# Fitting a minibinder to a fungal ankyrin repeat protein

This site on an ankyrin repeat-containing domain protein from Botryosphaeriaceae is a largely helical surface where leucine, isoleucine, alanine and threonine lie beside charged side chains. A binder has to cover the nonpolar part while leaving those charges paired or in water.

Target sequence: MASPDEHHAQLNEKHQLIMDTCRSGDLGALQQLFIDCNITEGYPPVQPRGDLAKSPAPVTADLLETAVGHKHPEIVAFLLKTILTSTLSSCCTPTNPTSCSTNSTRGGALSEACDGGRTDPTIPDYLLDHGAAASEATGGPRGAPLGSAILGGQPVQLIQKMVAKGVPVSGIHVTLCLTARRADALQVLLESPSLRLSQEDAKKHLERVKEMGDDKLTAAISNHIEKAALGEKSEKRKWWAVFK

Starting 70-residue minibinder: MKKFTKKDVEELIKKIKYKNGGKASKQTVKIVKKLTKYKTEDDLLFAASFITNPFERRIVLKAIWDKYRN

The predicted pose of the binder on its target:
């Protein structure tokens, strides 16, 4: 009974069953499937979907995204306890760009948790505490977790936490705050040390938010421009003092 | 180069109506129909920022964000 095609069909069936069980939210059945399939600690964090010959278990990121997307926090907690925390931040295999691209279009579990119009930060906050690292900006669409949090209406405290944990801030995140009219999030991003926002770009943003007629956004950008100018003058003063 | 097509506009209006109880405000529809004329993600996002209905604005911003992600 051990032809390669029959073996692959059996593994694919088990793979699909694990995904279906995760989707349905049956924690007990999922736990039993992990036992039956010998899925224990040290389970590889990433498997190409096309390489079912090595394991019946789905890619860890797909399991987490499924549990998050179908709102099963008990399954999220179970998966995090069973799987190494570093797998939460990866959406790519090291050797397969096609597999990486597929996982990137779904985003990471953190991006999925922030998405979809939900404002409840419980799952994103839990993921951040369990190693869903900010470096996902390099493993998926440009700054997808932070962008999703801004557009998904996540509270500013979650955005602060992402930035504090080292999520890189770029010009696109500033644009998202402006266009979503989120002055609260904008203040947090403007204070990030990773943001490279030129005075030219800041002045362009100022003109746009004035056209939008948003006083809070206008004040935040104006304050940033003024503080950057004062910081520049302070650096010049230090420099001149050295020559004394 | 990714652009908003006429088909994208039609799908987005359907999505807004689906999520908003079968309705989309006249202002939102007018702005969404004009999205085909913009060439960059930045200009698309800026145009959408003028949508006054915050739920419809979020749907449109999300559609633009999703289109420009790989």
């Amino acid at each position: 009974m051990a032809s390669p095609d029959e073996h692959h069909a059996q593994l694919n069936e088990k793979h699909q069953l694990i995904m279906d069980t995760c989707r349905s939210g049956d924690l007990g059945a999922l736990q039993q499937l992990f036992i039956d399939c010998n899925i224990t600690e040290g389970y590889p964090p990433v498997q190409p979907r096309g390489d079912l010959a090595k394991s019946p278990a789905p890619v860890t990121a797909d399991l987490l995204e499924t549990a998050v997307g179908h709102k099963h926090p008990e399954i999220v907690a179970f998966l995090l306890k069973t799987i190494l925390t570093s797998t939460l931040s990866s959406c790519c295999t090291p050797t397969n760009p096609t597999s990486c691209s597929t996982n990137s279009t779904r985003g990471g579990a953190l991006s999925e948790a922030c998405d979809g119009g939900r404002t409840d930060p419980t799952i994103p906050d839990y993921l951040l505490d369990h190693g869903a690292a900010a470096s996902e900006a390099t493993g998926g669409p440009r700054g997808a977790p932070l962008g999703s949090a801004i557009l998904g209406g996540q509270p500013v405290q979650l955005i602060q936490k992402m930035v504090a944990k080292g999520v890189p801030v770029s010009g696109i995140h500033v644009t998202l705050c402006l266009t979503a009219r989120r002055a609260d999030a904008l203040q947090v991003l403007l204070e990030s040390p990773s943001l490279r926002l030129s005075q030219e770009d800041a002045k362009k943003h100022l003109e746009r938010v004035k056209e939008m007629g948003d006083d809070k956004l206008t004040a935040a950008i104006s304050n940033h421009i003024e503080k950057a100018a004062l910081g520049e003058k302070s650096e010049k003063r230090k420099w001149w003092a050295v020559f004394k | 180069m990714k652009k908003f097509t006429k088909k994208d506009v039609e799908e987005l209006i359907k999505k807004i109506k689906y999520k908003n109880g079968g309705k989309a405000s006249k202002q939102t529809v007018k702005i969404v129909k004009k999205l085909t004329k913009y060439k960059t993600e930045d200009d698309l996002l800026f145009a959408a920022s003028f949508i006054t209905n915050p739920f419809e604005r979020r749907i449109v911003l999300k559609a633009i964000w999703d289109k420009y992600r790989n």

The binder approaches with helix 3, which faces the target around T175, T179, R208 and M212, and helix 4, which lies across target L151, I172 and L176. All structures and outcomes here are a structural model's predictions, plausible but untested by experiment.

## 1. L61Y

Binder L61, on helix 4, sits against target L151, T179 and A180. Changing it to tyrosine gives a predicted loss against the starting design. The variant cannot be placed reliably on the target, perhaps because a larger ring with a hydroxyl fits poorly in this mostly nonpolar spot.

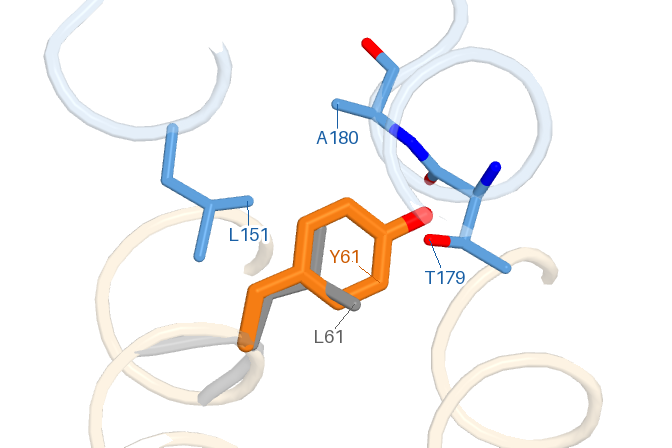
L61Y laid onto the earlier pose, with the old side chain gray, the new one orange, and target L151, T179 and A180 blue. These views use one predicted model apiece and draw its polar contacts as dashes; the description keeps to bonds found in a majority of the models.

## 2. R57A

On helix 4, binder R57 holds its positive charge near that of target R181. Trimming it to alanine is a predicted loss, with no dependable binding position. Relief of charge repulsion would suggest the opposite, so the contacts do not explain this result.

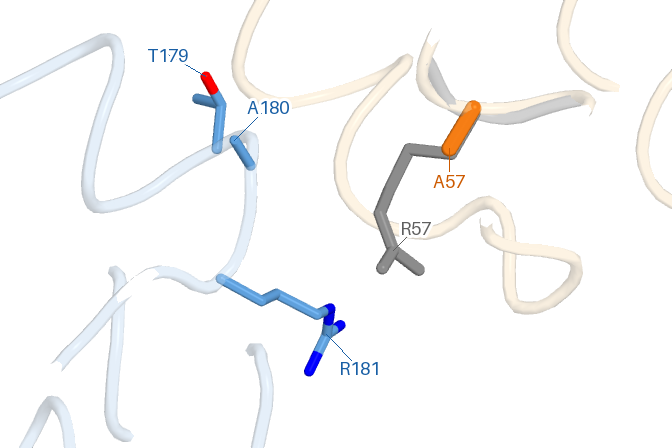
R57A laid onto the earlier pose, near target T179, A180 and R181.

## 3. F46M + R57K

Binder F46, on helix 3, rests against target R208, E211 and M212, while binder R57 neighbors target R181. Methionine and lysine together bring a predicted loss and an uncertain placement. They preserve hydrophobicity and charge respectively, so side-chain shape may matter, though neither mutation can be blamed alone.

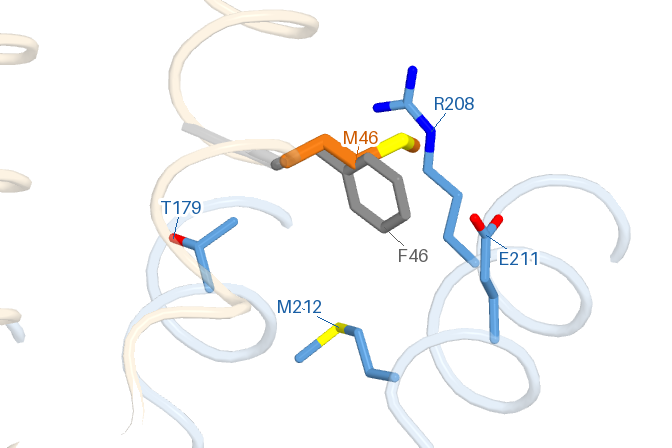
F46M laid onto the earlier pose, with target T179, R208, E211 and M212.

## 4. F46Q

Here the only change is to the binder ring that meets target R208, E211 and M212. The outcome is a predicted loss, leaving the starting design as the best design so far. No trustworthy arrangement emerges. A polar amide is probably a poor substitute for a flat ring against methionine and the carbon stems of charged residues.

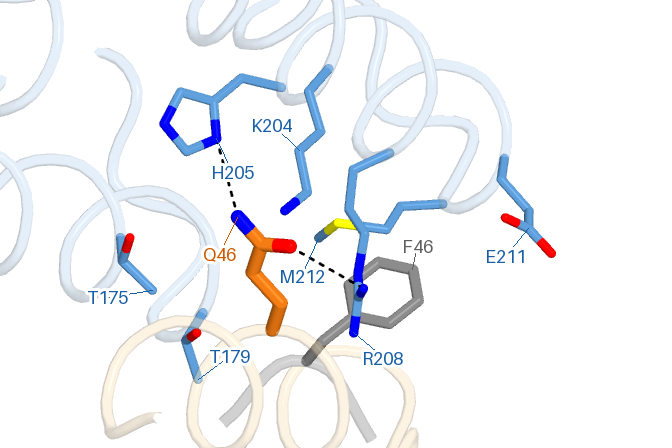
F46Q among target residues including T175, T179, R208, E211 and M212.

## 5. D43Q

Binder D43, on helix 3, forms a salt bridge with target R208. Neutral glutamine produces a large predicted gain, and this variant becomes the best design so far. Q43 has no persistent partner, while binder Y68 gains a backbone hydrogen bond to target R142. The original salt bridge is apparently dispensable, as exposed ion pairs often are, but the contacts do not fully explain a gain this large.

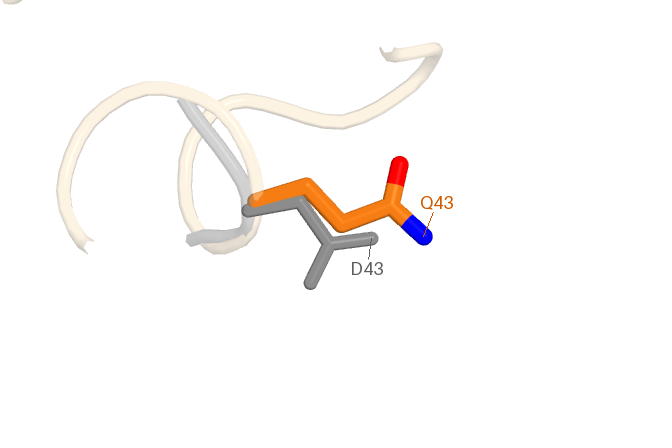
D43Q with the old binder laid onto the new pose, and no target residue near enough to draw.

## 6. L45I

In the D43Q design, binder L45 on helix 3 lies against target T175, L176 and T179. Swapping in its isomer leads to a large predicted loss, and the binder finds no reliable seat. Isoleucine branches nearer the backbone, which may spoil a close fit and is also less favorable in a helix.

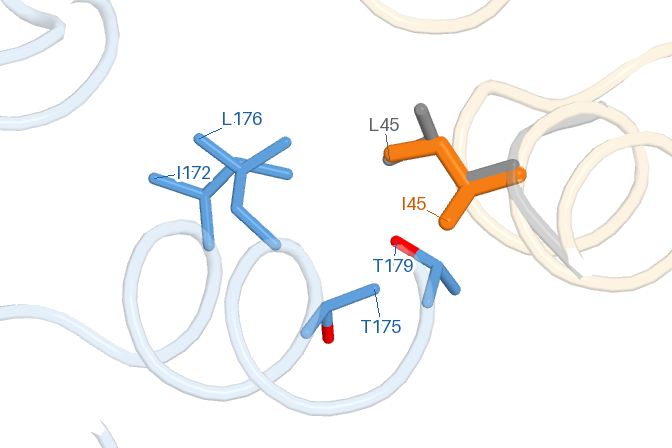
L45I laid onto the earlier pose, beside target I172, T175, L176 and T179.

## 7. L45M + W65M

Methionine replaces both binder L45, which meets target T175, L176 and T179, and binder W65 on helix 4, which spans target R142, A144, G147, L151, I172 and L176. The predicted loss is large, and the docking becomes uncertain. Flexible chains may define this hydrophobic center poorly, although the two effects are not separated.

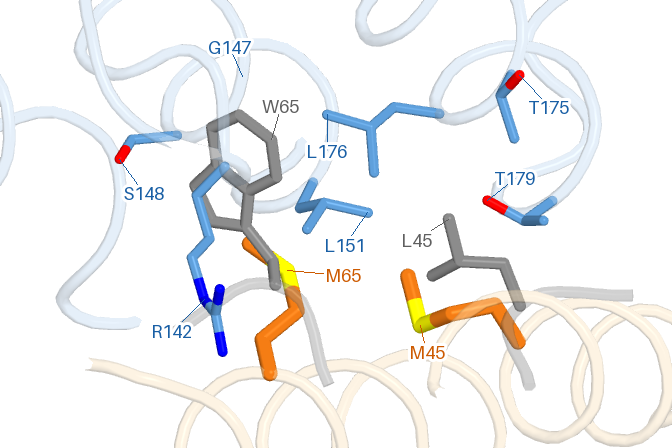
L45M + W65M with target residues including G147, L151, T175, L176 and T179.

## 8. F50L + R58L

Binder F50 on helix 3 touches target E211 and M212, and binder R58 on helix 4 touches target L151. Making both leucine results in a large predicted loss. L50 keeps no lasting contact, and L58 only grazes target L151 and A180. Binder D42 also loses a salt bridge to target R208, while binder F46 and S49 part from target E211 and M212 respectively. Helix 3 seems to loosen, through either mutation or both.

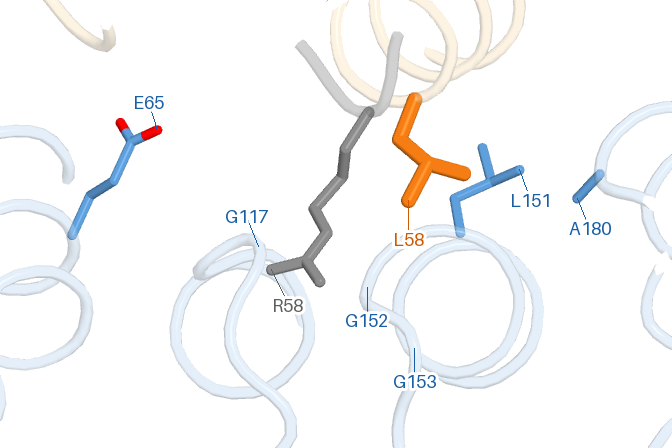
R58L near target residues including G117, L151, G153 and A180.

## 9. R57Y

In the best design so far, binder R57 lies against target R181 despite their like charges. With tyrosine there, a large predicted loss follows and no convincing complex forms. Arginines can stack their flat ends together, which might account for the losses with alanine, lysine and tyrosine, but this is conjecture.

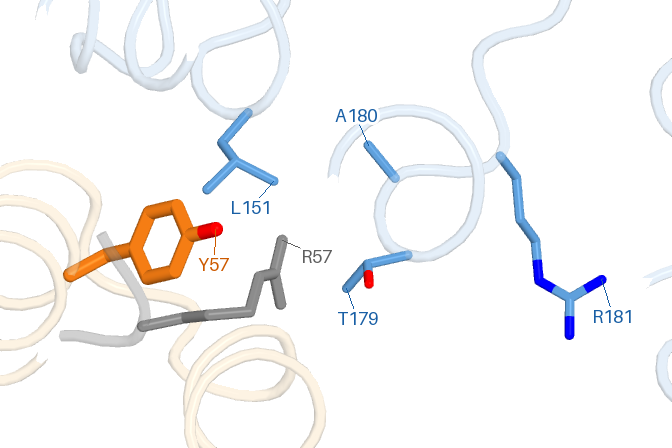
R57Y beside target L151, T179, A180 and R181.

## 10. F50V + W65F

Two binder aromatics shrink: F50, next to target E211 and M212, and W65, over target R142 and the patch around L151, I172 and L176. The pair yields a predicted gain and is carried forward with D43Q.

F65 leaves target R142 but still covers A144, G147, L151, I172 and L176, while V50 has no regular partner. The binder shifts, bringing its F46 onto target T175 and T179 and its K62 onto target S148. It gives up contacts with target E211 and M212, along with a salt bridge from its E41 to target R142. The smaller side chains may together let the helices settle more closely on the center of the site.

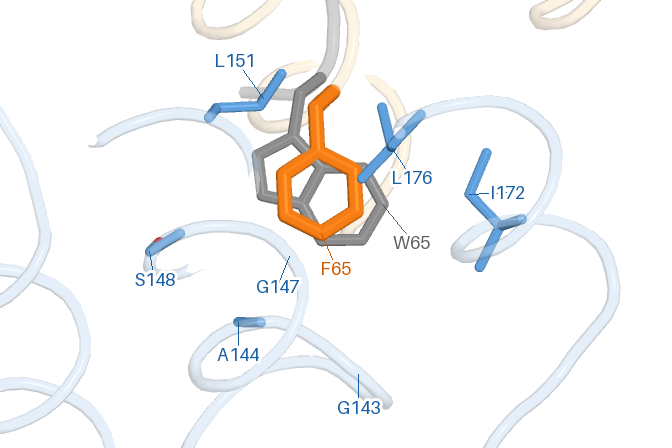
W65F among target residues including A144, G147, L151, I172 and L176.

## 11. F65P + R69N

Both mutations fall on binder helix 4, where F65 covers the patch around target L151 and R69 touches target P141. They cause a large predicted loss. P65 merely brushes target R142, and N69 makes no lasting contact. The binder moves, its L61 leaving target A180 and its K19 pairing with target D62. Proline both removes the ring and tends to break helices, making it a likely contributor, though it is not tested alone.

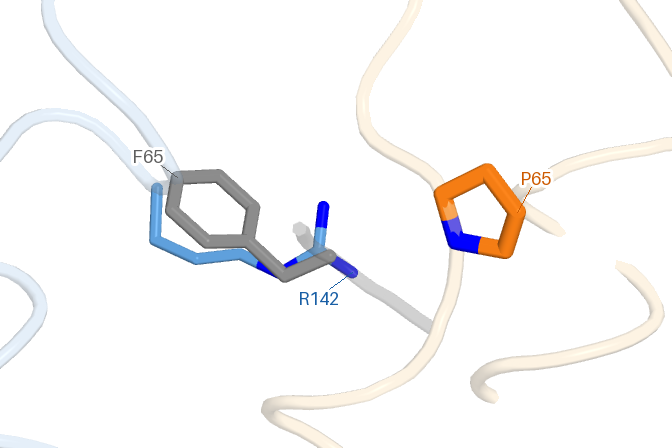
F65P near target R142, with the old binder laid onto the new pose.

## 12. L61E + F65L

Binder L61 contacts target L151, T179 and A180, and F65, a turn along the helix, covers the adjoining nonpolar patch. This variant shows a large predicted loss. The binder docks differently, with E61 forming a salt bridge to target R142 and L65 just reaching target G140. Burying a carboxylate in the original spot would probably be costly, and removing the ring may add to that.

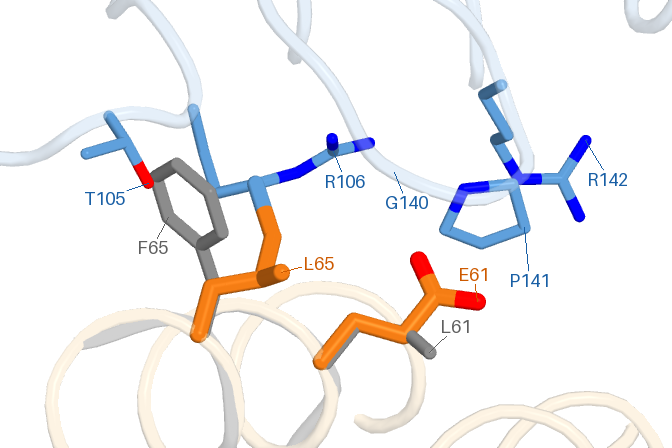
L61E + F65L near target G140, P141 and R142, with the old binder laid onto the new pose.

## 13. F46I + L61M

Binder F46 now meets target T175, L178, T179 and R208, and binder L61 meets target L151, T179 and A180. Exchanging them for other hydrophobic residues gives a large predicted loss, with no well-defined placement. Nonpolar character alone appears insufficient at one or both positions.

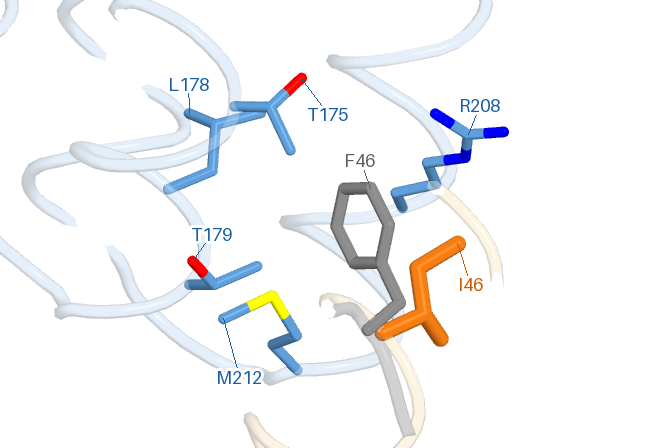
F46I laid onto the earlier pose, with target T175, L178, T179, R208 and M212.

## 14. D42S + R58Q

Binder D42 on helix 3 lightly contacts target T175 and R208, while binder R58 leans on target L151. Neutralizing both comes out as a large predicted loss. S42 skims target T175, and Q58 lies against target S111, E112 and D115 with a hydrogen bond to S148. In the shifted complex, binder K62 loses target S148 and binder F65 loses target I172. The new polar contacts may come at the expense of central packing.

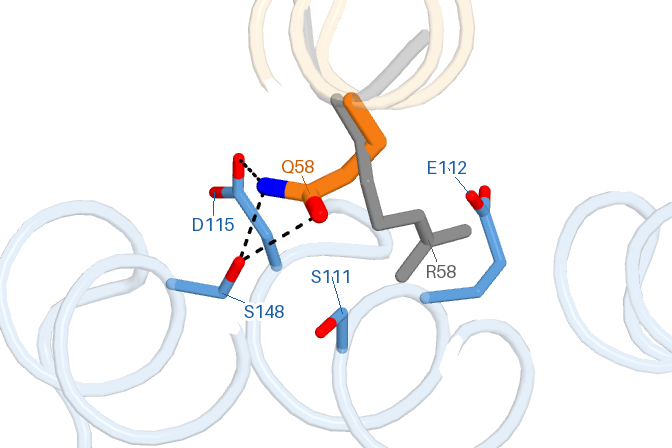
R58Q with target S111, E112, D115 and S148, the old binder laid onto the new pose.

## 15. D66N

Binder D66 on helix 4 has no consistent contact with the target. Converting its acid to an amide is a predicted loss. N66 is equally unengaged, yet the binder shifts: its E41 and Y68 bond to target R142, and its K62 leaves target S148 and L151. The acid might help position K62 from one turn away, but direct contacts offer no explanation.

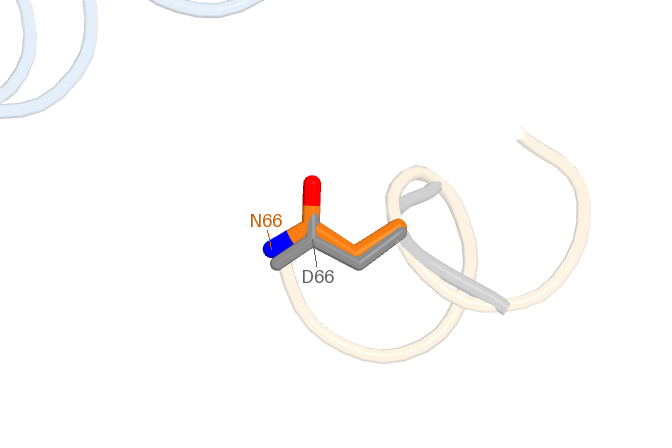
D66N with the old binder laid onto the new pose, and no target residue within drawing range.

## 16. F46W + Y68F

Binder F46 lies against target T175, L178, T179 and R208, whereas binder Y68 on helix 4 has no stable partner at this stage. The combination delivers a predicted gain and is kept. W46 retains those neighbors and adds target M212, F68 stays unengaged, and binder S49 loses its backbone hydrogen bond to target R181. The broader ring plausibly fills more of the space between the target's helices, although Y68F may also contribute.

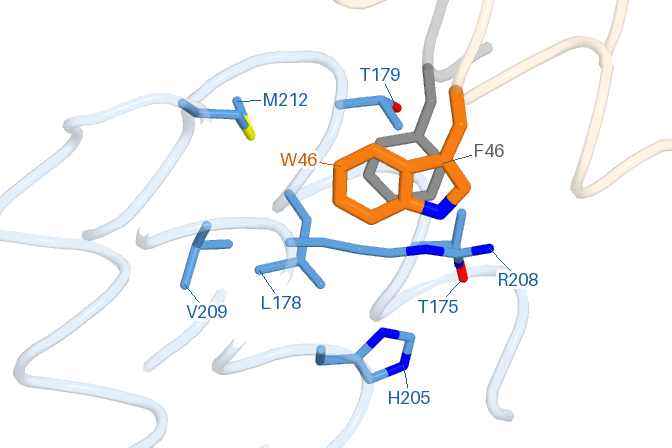
F46W among target residues including T175, L178, T179, R208 and M212.

## What the predictions favor

The best design overall is D43Q + F46W + F50V + W65F + Y68F, a large predicted gain over the start with a confidently modelled interface.

Final sequence: MKKFTKKDVEELIKKIKYKNGGKASKQTVKIVKKLTKYKTEDQLLWAASVITNPFERRIVLKAIFDKFRN

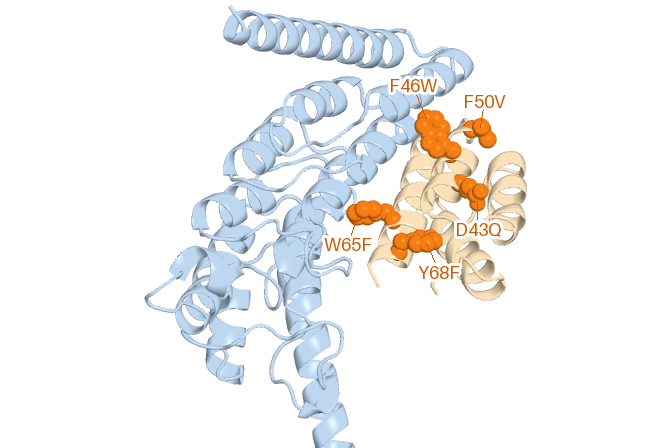
The final complex, with the target pale blue, the binder pale orange and the side chains that differ from the start as orange spheres.

The predictions favor a closely fitted hydrophobic core at binder positions 45, 46, 61 and 65. Leucine suits 45, against target T175 and L176, and 61, against target L151, T179 and A180. Position 46 favors a broad aromatic reaching from target T175 to M212. At 65, phenylalanine covers the patch around target L151 and I172, and does well alongside a small valine at binder position 50.

Around that core, the favored design pairs binder D42 with target R208 and binder K62 with target D115. It has neutral glutamine at binder position 43 and retains binder R57, R58 and D66, whose roles are less clear.

The predictions disfavor aliphatic or polar replacements for the core rings, even conservative swaps of the core leucines, and charge or proline within the core, though much of this evidence comes from paired mutations. New salt bridges or hydrogen bonds at the edge are not expected to make up for disturbed packing at the center.